Designing an antibody against a PhiH1 repressor-like protein

How does an antibody grip a surface that offers more charge than grease? The site on this target, a PhiH1 repressor-like protein from Halobacteria, is made of helices and loops that mix arginines and glutamates with small and polar residues. Burying such groups strips away their water, so a binder must supply replacement hydrogen bonds while finding somewhere to pack.

The target sequence is: MSTAEPIMDADDMRDADWAILEVLREGRANAPLIAEQAGYSAQYVRERLGRLKQDDIVEPLGHGMYAINPEEIPNREDGDA

The starting antibody Fv is: VH: EVQLVESGGGLVQPGGSLRLSCAASGFTDDFLLTHWVRQAPGKGLEWVASIFPDSGITYYADSVKGRFTISADTSKNTAYLQMNSLRAEDTAVYYCARPDDSGKGGPSPYLTYWGQGTLVTVSS VL: DIQMTQSPSSLSASVGDRVTITCRASQDILNFLAWYQQKPGKAPKLLIYSASTLQSGVPSRFSGSRSGTDFTLTISSLQPEDFATYYCQQSYDDDAPITFGQGTKVEIK

In silico complex, binder last:
Amino acid sequence: MSTAEPIMDADDMRDADWAILEVLREGRANAPLIAEQAGYSAQYVRERLGRLKQDDIVEPLGHGMYAINPEEIPNREDGDA
Amino acid sequence: EVQLVESGGGLVQPGGSLRLSCAASGFTDDFLLTHWVRQAPGKGLEWVASIFPDSGITYYADSVKGRFTISADTSKNTAYLQMNSLRAEDTAVYYCARPDDSGKGGPSPYLTYWGQGTLVTVSS
Amino acid sequence: DIQMTQSPSSLSASVGDRVTITCRASQDILNFLAWYQQKPGKAPKLLIYSASTLQSGVPSRFSGSRSGTDFTLTISSLQPEDFATYYCQQSYDDDAPITFGQGTKVEIK
């Protein structure tokens, strides 16, 4: 079951999660680069990337870089941002 | 006044287990992020593990993966390091450390607060 | 993995001297670097964060700078209480978000 473990849906997403995904839509990045653009601390970005990785929303590429898996991103009811 | 106090160190044989505690007090902010850093006698600092207590997200140094488990009990403001399959090279003073608030969303990446350490000796 | 190489491993200097310690990162880490002081038998103490920002309560004789992947800690006028080992620490690598250099021991002549 490909999504049996993921429990994140749009209601579980935090503002930081959406900001991270917006940065990653422009290309792969690590937590420091995401933090610079998104306005969060690099450590908080690392925490949120860890959670997003558990649900396969992001994919680690090695050397701390991440990319999004667009098909795994929850449909956003407040995605009008 | 903030304080971090490590406990649980001692003498243990190779292959043994030990559980360290890091009790936090005096922090007025949320219990954010806790790290364990060790220092072997006469050697430098080595990061061991980190935990974000709110989410439960953890990170481990390669040297301890599979053997050490970091955990936290936010109701007690305490983090733990469960150390299994101990080896002689795990002999060290173990510090817990916490960052300050970054001033934006989340904790800083730097180690502002440190305990005084607890000694773990792994020897036959 | 990001490696942090400190130089020198040790140095001796007289009270009043300008002391410079260098830390080189194996790749770009932006300003994600801190400096710590550790005296024998004590926990480390944060001195400088974000490469150049002085931590509260740290004497102004300490300063940090960055040139590319080279980071420098400077003590403008060494004092007797500055006997210590100094460590740099990167926080750029998401797989190992805390990596220390091997340390620089400062001894007063």

Residues are numbered sequentially along each chain, not by an antibody scheme. All structures and binding effects here come from computation, and none has been measured. Each new design is compared with the working design, the best one so far, which at first is the starting antibody.

Is heavy-chain S55N+I57Q likely to be harmful to binding? Yes, it is likely harmful. In CDR-H2, Ser55 hydrogen-bonds to and packs against target Glu47, while Ile57 rests on target Gly50. With both mutated, no reliable complex is predicted. A glycine leaves a bare patch of helix that may suit a hydrocarbon better than an amide, but this design cannot separate the two mutations.

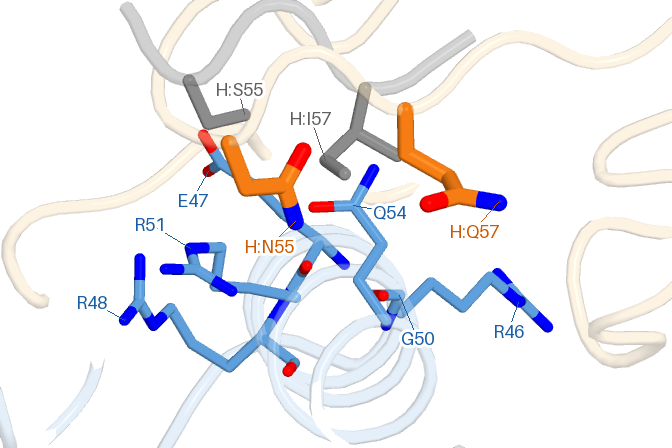
Heavy-chain S55N+I57Q near target Glu47, Gly50 and Gln54, with old side chains in gray, new ones in orange and target residues in blue. Each close-up shows one of several predicted models, with close polar atoms joined by dashes; the text goes by what most predictions agree on, which may be fewer bonds.

For light-chain I98A, in which direction does predicted binding move? Downward. Ile98 in CDR-L3 has no lasting contact with the target, yet the alanine variant cannot be placed with confidence. Contacts do not explain this; the larger side chain may support the loop from within.

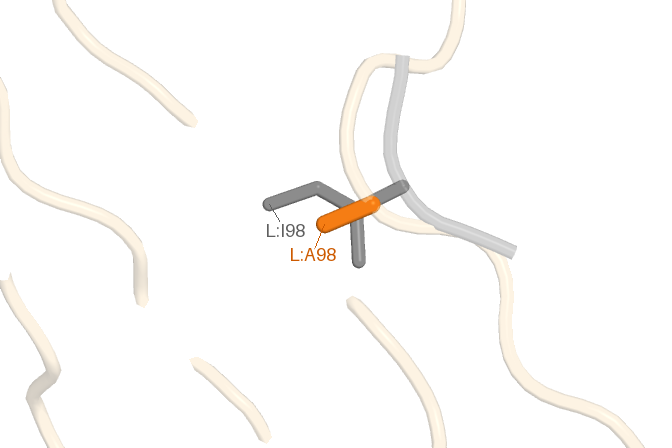
Light-chain I98A, with no target residue close enough to show.

Does light-chain S91Y help or hurt? It is predicted to hurt. Ser91 in CDR-L3 hydrogen-bonds through its backbone to target Arg46, and with tyrosine the binding arrangement becomes uncertain. Tyrosine has the same backbone atoms, so its ring may be crowding the space around the arginine.

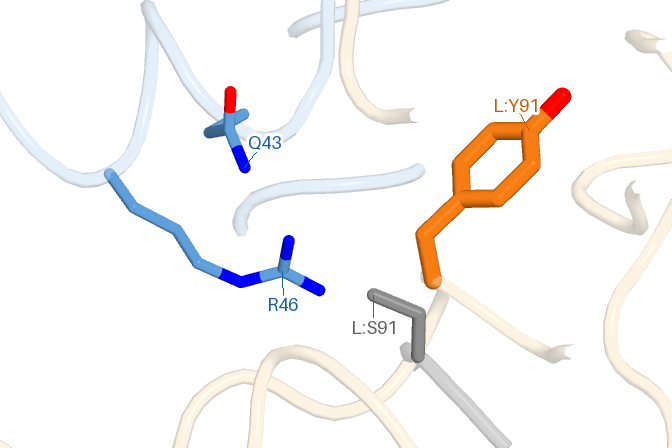
Light-chain S91Y beside target Gln43 and Arg46.

Is heavy-chain Y59N likely to weaken binding? Yes, the prediction is weaker. Tyr59 in CDR-H2 makes a hydrogen bond to the backbone of target Arg46, and the variant has no dependable pose. Asparagine can form hydrogen bonds too, but is probably too short to span this gap.

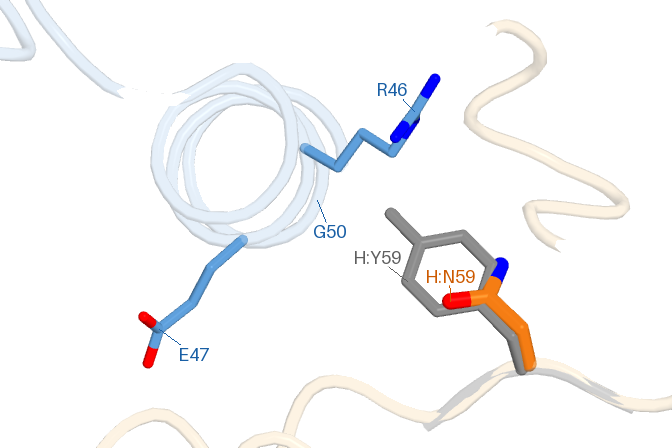
Heavy-chain Y59N near target Arg46, Glu47 and Gly50.

Which way does heavy-chain P109T shift binding? Downward, in the model. Pro109 in CDR-H3 lies against target Gln43, whereas threonine yields no convincing complex. It may give up the ring's packing without gaining a useful interaction in return.

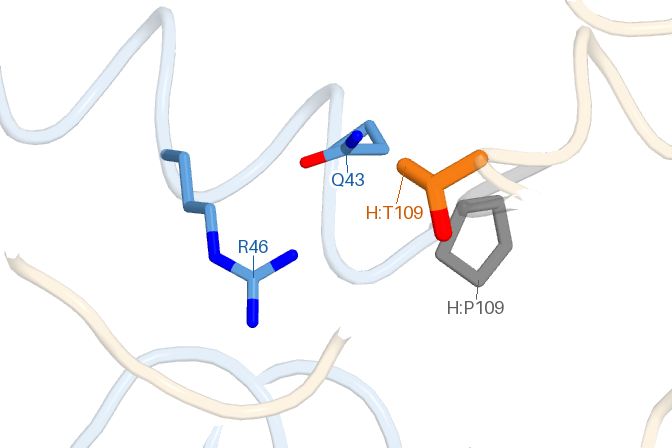
Heavy-chain P109T beside target Gln43 and Arg46.

Does heavy-chain F52M help or hurt? It is expected to hurt. Phe52 in CDR-H2 packs against target Gln43 and Glu47, and with methionine the docking is unclear. Both side chains are hydrophobic, which suggests that a flat, rigid face serves these long polar residues better than a flexible chain.

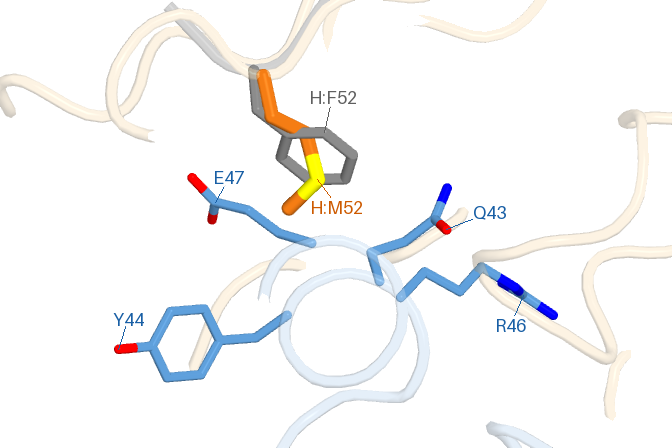
Heavy-chain F52M near target Gln43, Tyr44, Arg46 and Glu47.

Is heavy-chain G105K+G106V likely to harm binding? Yes, harm is likely. In CDR-H3, the Gly105 backbone hydrogen-bonds to target Ser41, including its backbone, and Gly106 grazes target Ser41 and Tyr44. The variant does not settle into a trustworthy pose. Glycines allow tight turns and close approach, which the new side chains may prevent, though neither mutation can be blamed individually.

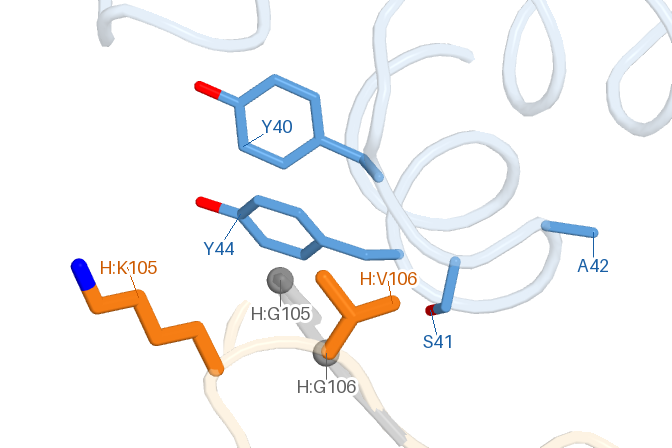
Heavy-chain G105K+G106V near target Tyr40, Ser41, Ala42 and Tyr44.

For heavy-chain P109D + light-chain D93E, which way does predicted binding go? Upward. Where heavy-chain Pro109 packs only on target Gln43, Asp109 fits against target Ser41, Ala42 and Gln43 and hydrogen-bonds to the backbone of the last two. These residues lie at the start of a helix, where free backbone NH groups are natural partners for a carboxylate. Light-chain residue 93 only skims target Arg46, before and after.

Elsewhere, heavy-chain Phe52 gains packing on target Arg46, and heavy-chain Asp54 gains packing and a backbone hydrogen bond with target Glu47. Heavy-chain Ser55 stops packing on that glutamate, and heavy-chain Gly105 loses its backbone-to-backbone bond with target Ser41. The contacts point toward Asp109, but the gain belongs to the pair, and both mutations enter the working design.

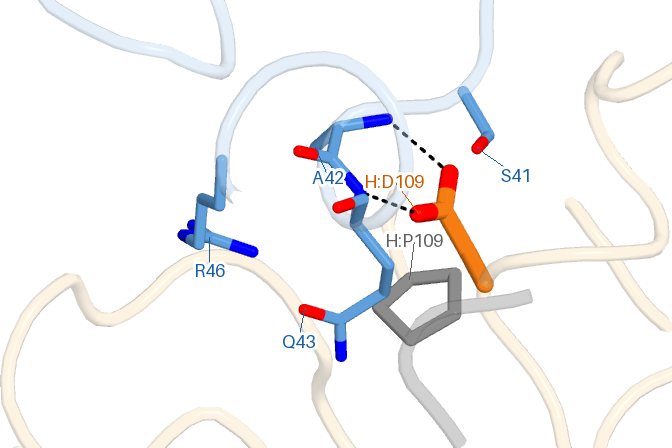
Heavy-chain P109D beside target Ser41, Ala42, Gln43 and Arg46.

Does heavy-chain P107F help or hurt? It is predicted to help. In the working design, Pro107 in CDR-H3 makes no consistent target contact. Phe107 packs against target Gln43, Tyr44 and Glu47, and its backbone hydrogen-bonds to target Ser41. The ring plausibly covers a stretch of helix that proline cannot reach. Heavy-chain Lys104 also gains a hydrogen bond to the backbone of target Gly39, and heavy-chain Asp54 no longer sits close to the like charge of target Glu47. The mutation is carried forward.

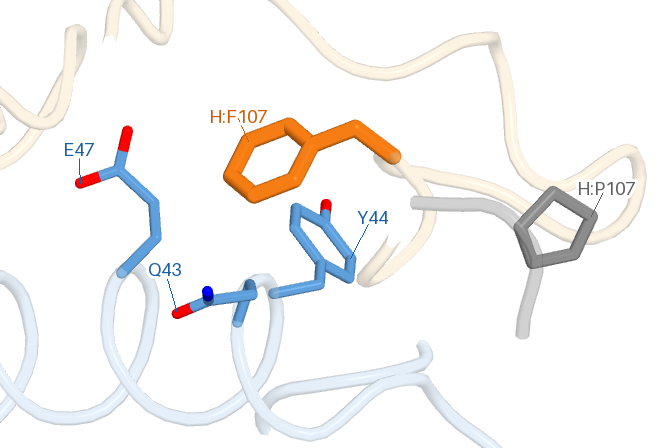
Heavy-chain P107F beside target Gln43, Tyr44 and Glu47.

Is heavy-chain S108L likely to be harmful? Yes, predicted binding falls sharply. Ser108 only brushes target Ser41 and Gln43, yet leucine leaves the complex without a credible pose. The position lies between heavy-chain Phe107 and Asp109, so replacing the serine may disturb how the loop presents them.

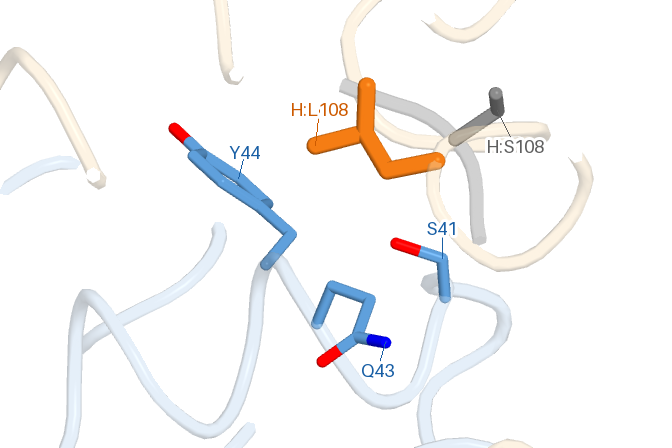
Heavy-chain S108L near target Ser41, Gln43 and Tyr44.

In which direction does light-chain F32W move binding? Steeply downward, by prediction. Phe32 in CDR-L1 nestles against target Pro32, Glu36 and Ala42, while the tryptophan variant cannot be docked reliably. This patch seems to fit a single ring, with little room for a fused pair.

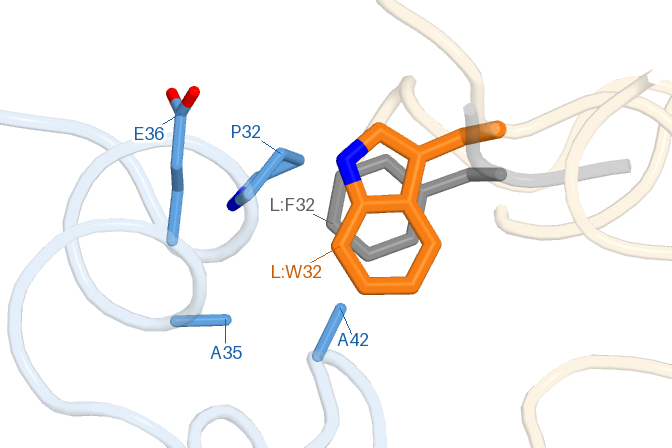
Light-chain F32W beside target Pro32, Ala35, Glu36 and Ala42.

Does heavy-chain T112D help or hurt? It helps in the model. Neither threonine nor aspartate at this position, near the base of CDR-H3, keeps contact with the target. The one change at the interface is that heavy-chain Asp54 again approaches the like-charged target Glu47, which does not explain a gain. An indirect effect on the loop is possible. Asp112 joins the working design.

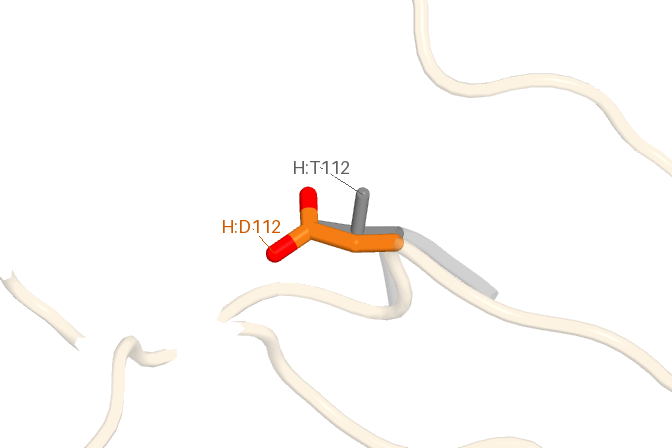
Heavy-chain T112D, with no target residue close enough to show.

Is heavy-chain G56P likely to damage binding? Yes, and the predicted damage is large. Gly56 has no steady hold on the target, but with proline no clear binding arrangement emerges. Proline restricts the backbone and removes its NH, so it may distort the CDR-H2 turn that carries heavy-chain Asp54 and Ser55.

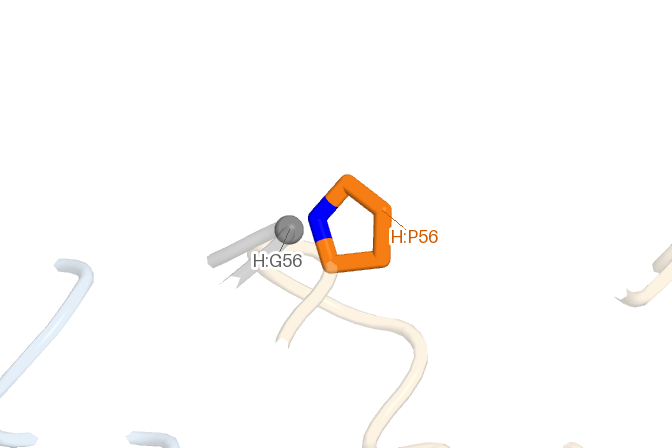
Heavy-chain G56P, with no target residue close enough to show.

For heavy-chain S55N alone, which way does predicted binding move? Far downward. Ser55 now hydrogen-bonds to target Glu47, makes backbone hydrogen bonds with target Glu47 and Gln54, and packs on target Gly50. Asparagine again gives an uncertain complex, this time with heavy-chain Ile57 intact. A small hydroxyl side chain apparently fits against this helix where a longer amide does not.

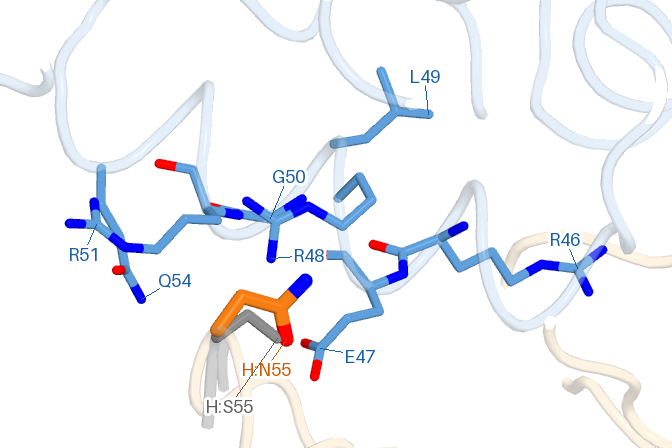
Heavy-chain S55N near target Glu47, Gly50, Arg51 and Gln54.

Does light-chain E93D help or hurt? It is predicted to help. The mutation restores the starting residue. Glu93 has by now formed a backbone hydrogen bond to target Arg46, which Asp93 only grazes. However, light-chain Asp94 gains a hydrogen bond to target Asn30, and heavy-chain Ser55 packs on target Glu47 again. The shorter side chain may let its neighbor sit better. The reversal is kept, and it suggests that P109D drove the earlier paired gain.

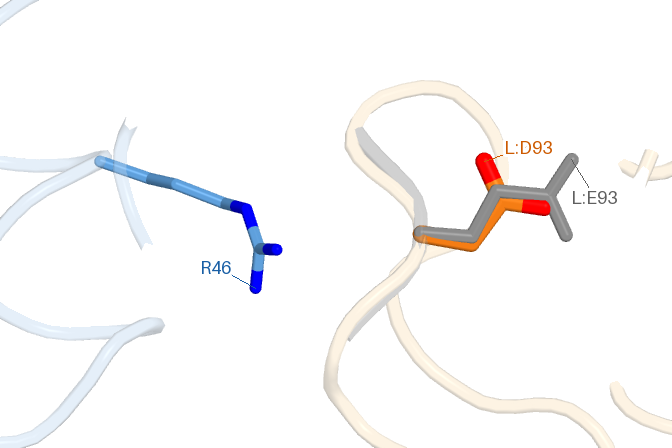
Light-chain E93D beside target Arg46.

Is heavy-chain D109P likely to be harmful to binding? Yes, it is likely very harmful. Asp109 packs on target Ser41, Ala42 and Gln43 and hydrogen-bonds to the backbone there. With proline back, the antibody shifts, and residue 109 instead meets target Gly62 and His63, forming a backbone hydrogen bond to the histidine. Light-chain Asp94 gains packing on target Pro32, but heavy-chain Asp54 loses its salt bridge to target Arg14, and heavy-chain Pro53 and Ser55 lose contacts with target Glu47. Since threonine also fares poorly here, the carboxylate appears to anchor the pose.

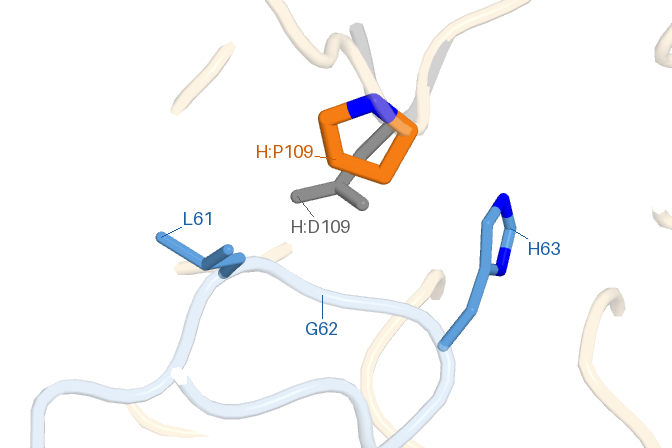
Heavy-chain D109P near target Leu61, Gly62 and His63.

Which way does heavy-chain S108G move predicted binding? Strongly downward. Ser108 lightly touches target Ser41 and Gln43, and glycine retains only the faint contact with Ser41. So small a difference hardly explains the drop. With both leucine and glycine disfavored, serine may be holding the loop in shape through its size or its hydroxyl.

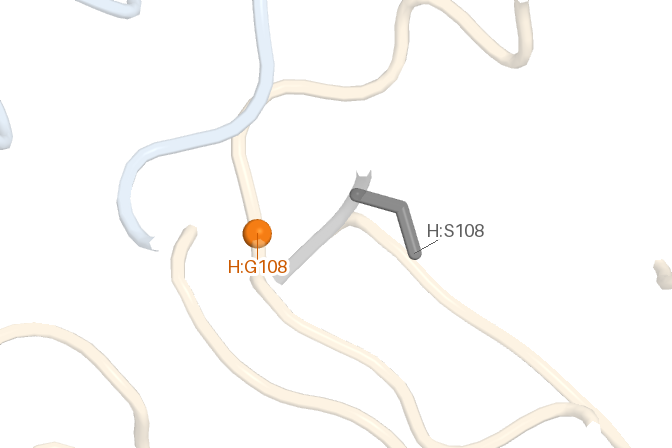
Heavy-chain S108G, with no target residue close enough to show.

The best design overall carries heavy-chain P107F+P109D+T112D with the original light chain. It is predicted to bind far better than the starting antibody, with a confidently modelled interface.

Its sequence is: VH: EVQLVESGGGLVQPGGSLRLSCAASGFTDDFLLTHWVRQAPGKGLEWVASIFPDSGITYYADSVKGRFTISADTSKNTAYLQMNSLRAEDTAVYYCARPDDSGKGGFSDYLDYWGQGTLVTVSS VL: DIQMTQSPSSLSASVGDRVTITCRASQDILNFLAWYQQKPGKAPKLLIYSASTLQSGVPSRFSGSRSGTDFTLTISSLQPEDFATYYCQQSYDDDAPITFGQGTKVEIK

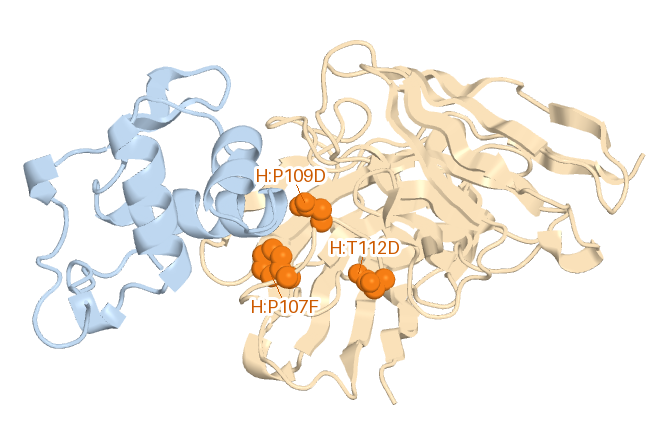
The final complex, with the target in pale blue, the antibody in pale orange and side chains that differ from the start as orange spheres.

What does this target want from a binder? The predictions favor an aspartate at heavy-chain 109, bonded to the backbone of target Ala42 and Gln43, and phenylalanines at heavy-chain 52 and 107, covering the helix from target Gln43 to Glu47. They favor a small serine at heavy-chain 55 against target Glu47 and Gly50, and phenylalanine at light-chain 32 over target Pro32 and Ala42. In the final model, heavy-chain Asp54 pairs with target Arg14 and Arg48, while target Arg46 is held by light-chain Asp94 and the backbones of light-chain Ser91 and Tyr92, although neither aspartate is tested by mutation.

The predictions also prefer aspartate at heavy-chain 112 and light-chain 93, for less evident reasons. They weigh against extra bulk at heavy-chain 55 and light-chain 32 and 91, and against shortening heavy-chain Tyr59 or light-chain Ile98. They also discourage disturbing residues that probably shape the loops, namely heavy-chain Gly56, Ser108 and the Gly105–Gly106 pair, even where these make little contact with the target.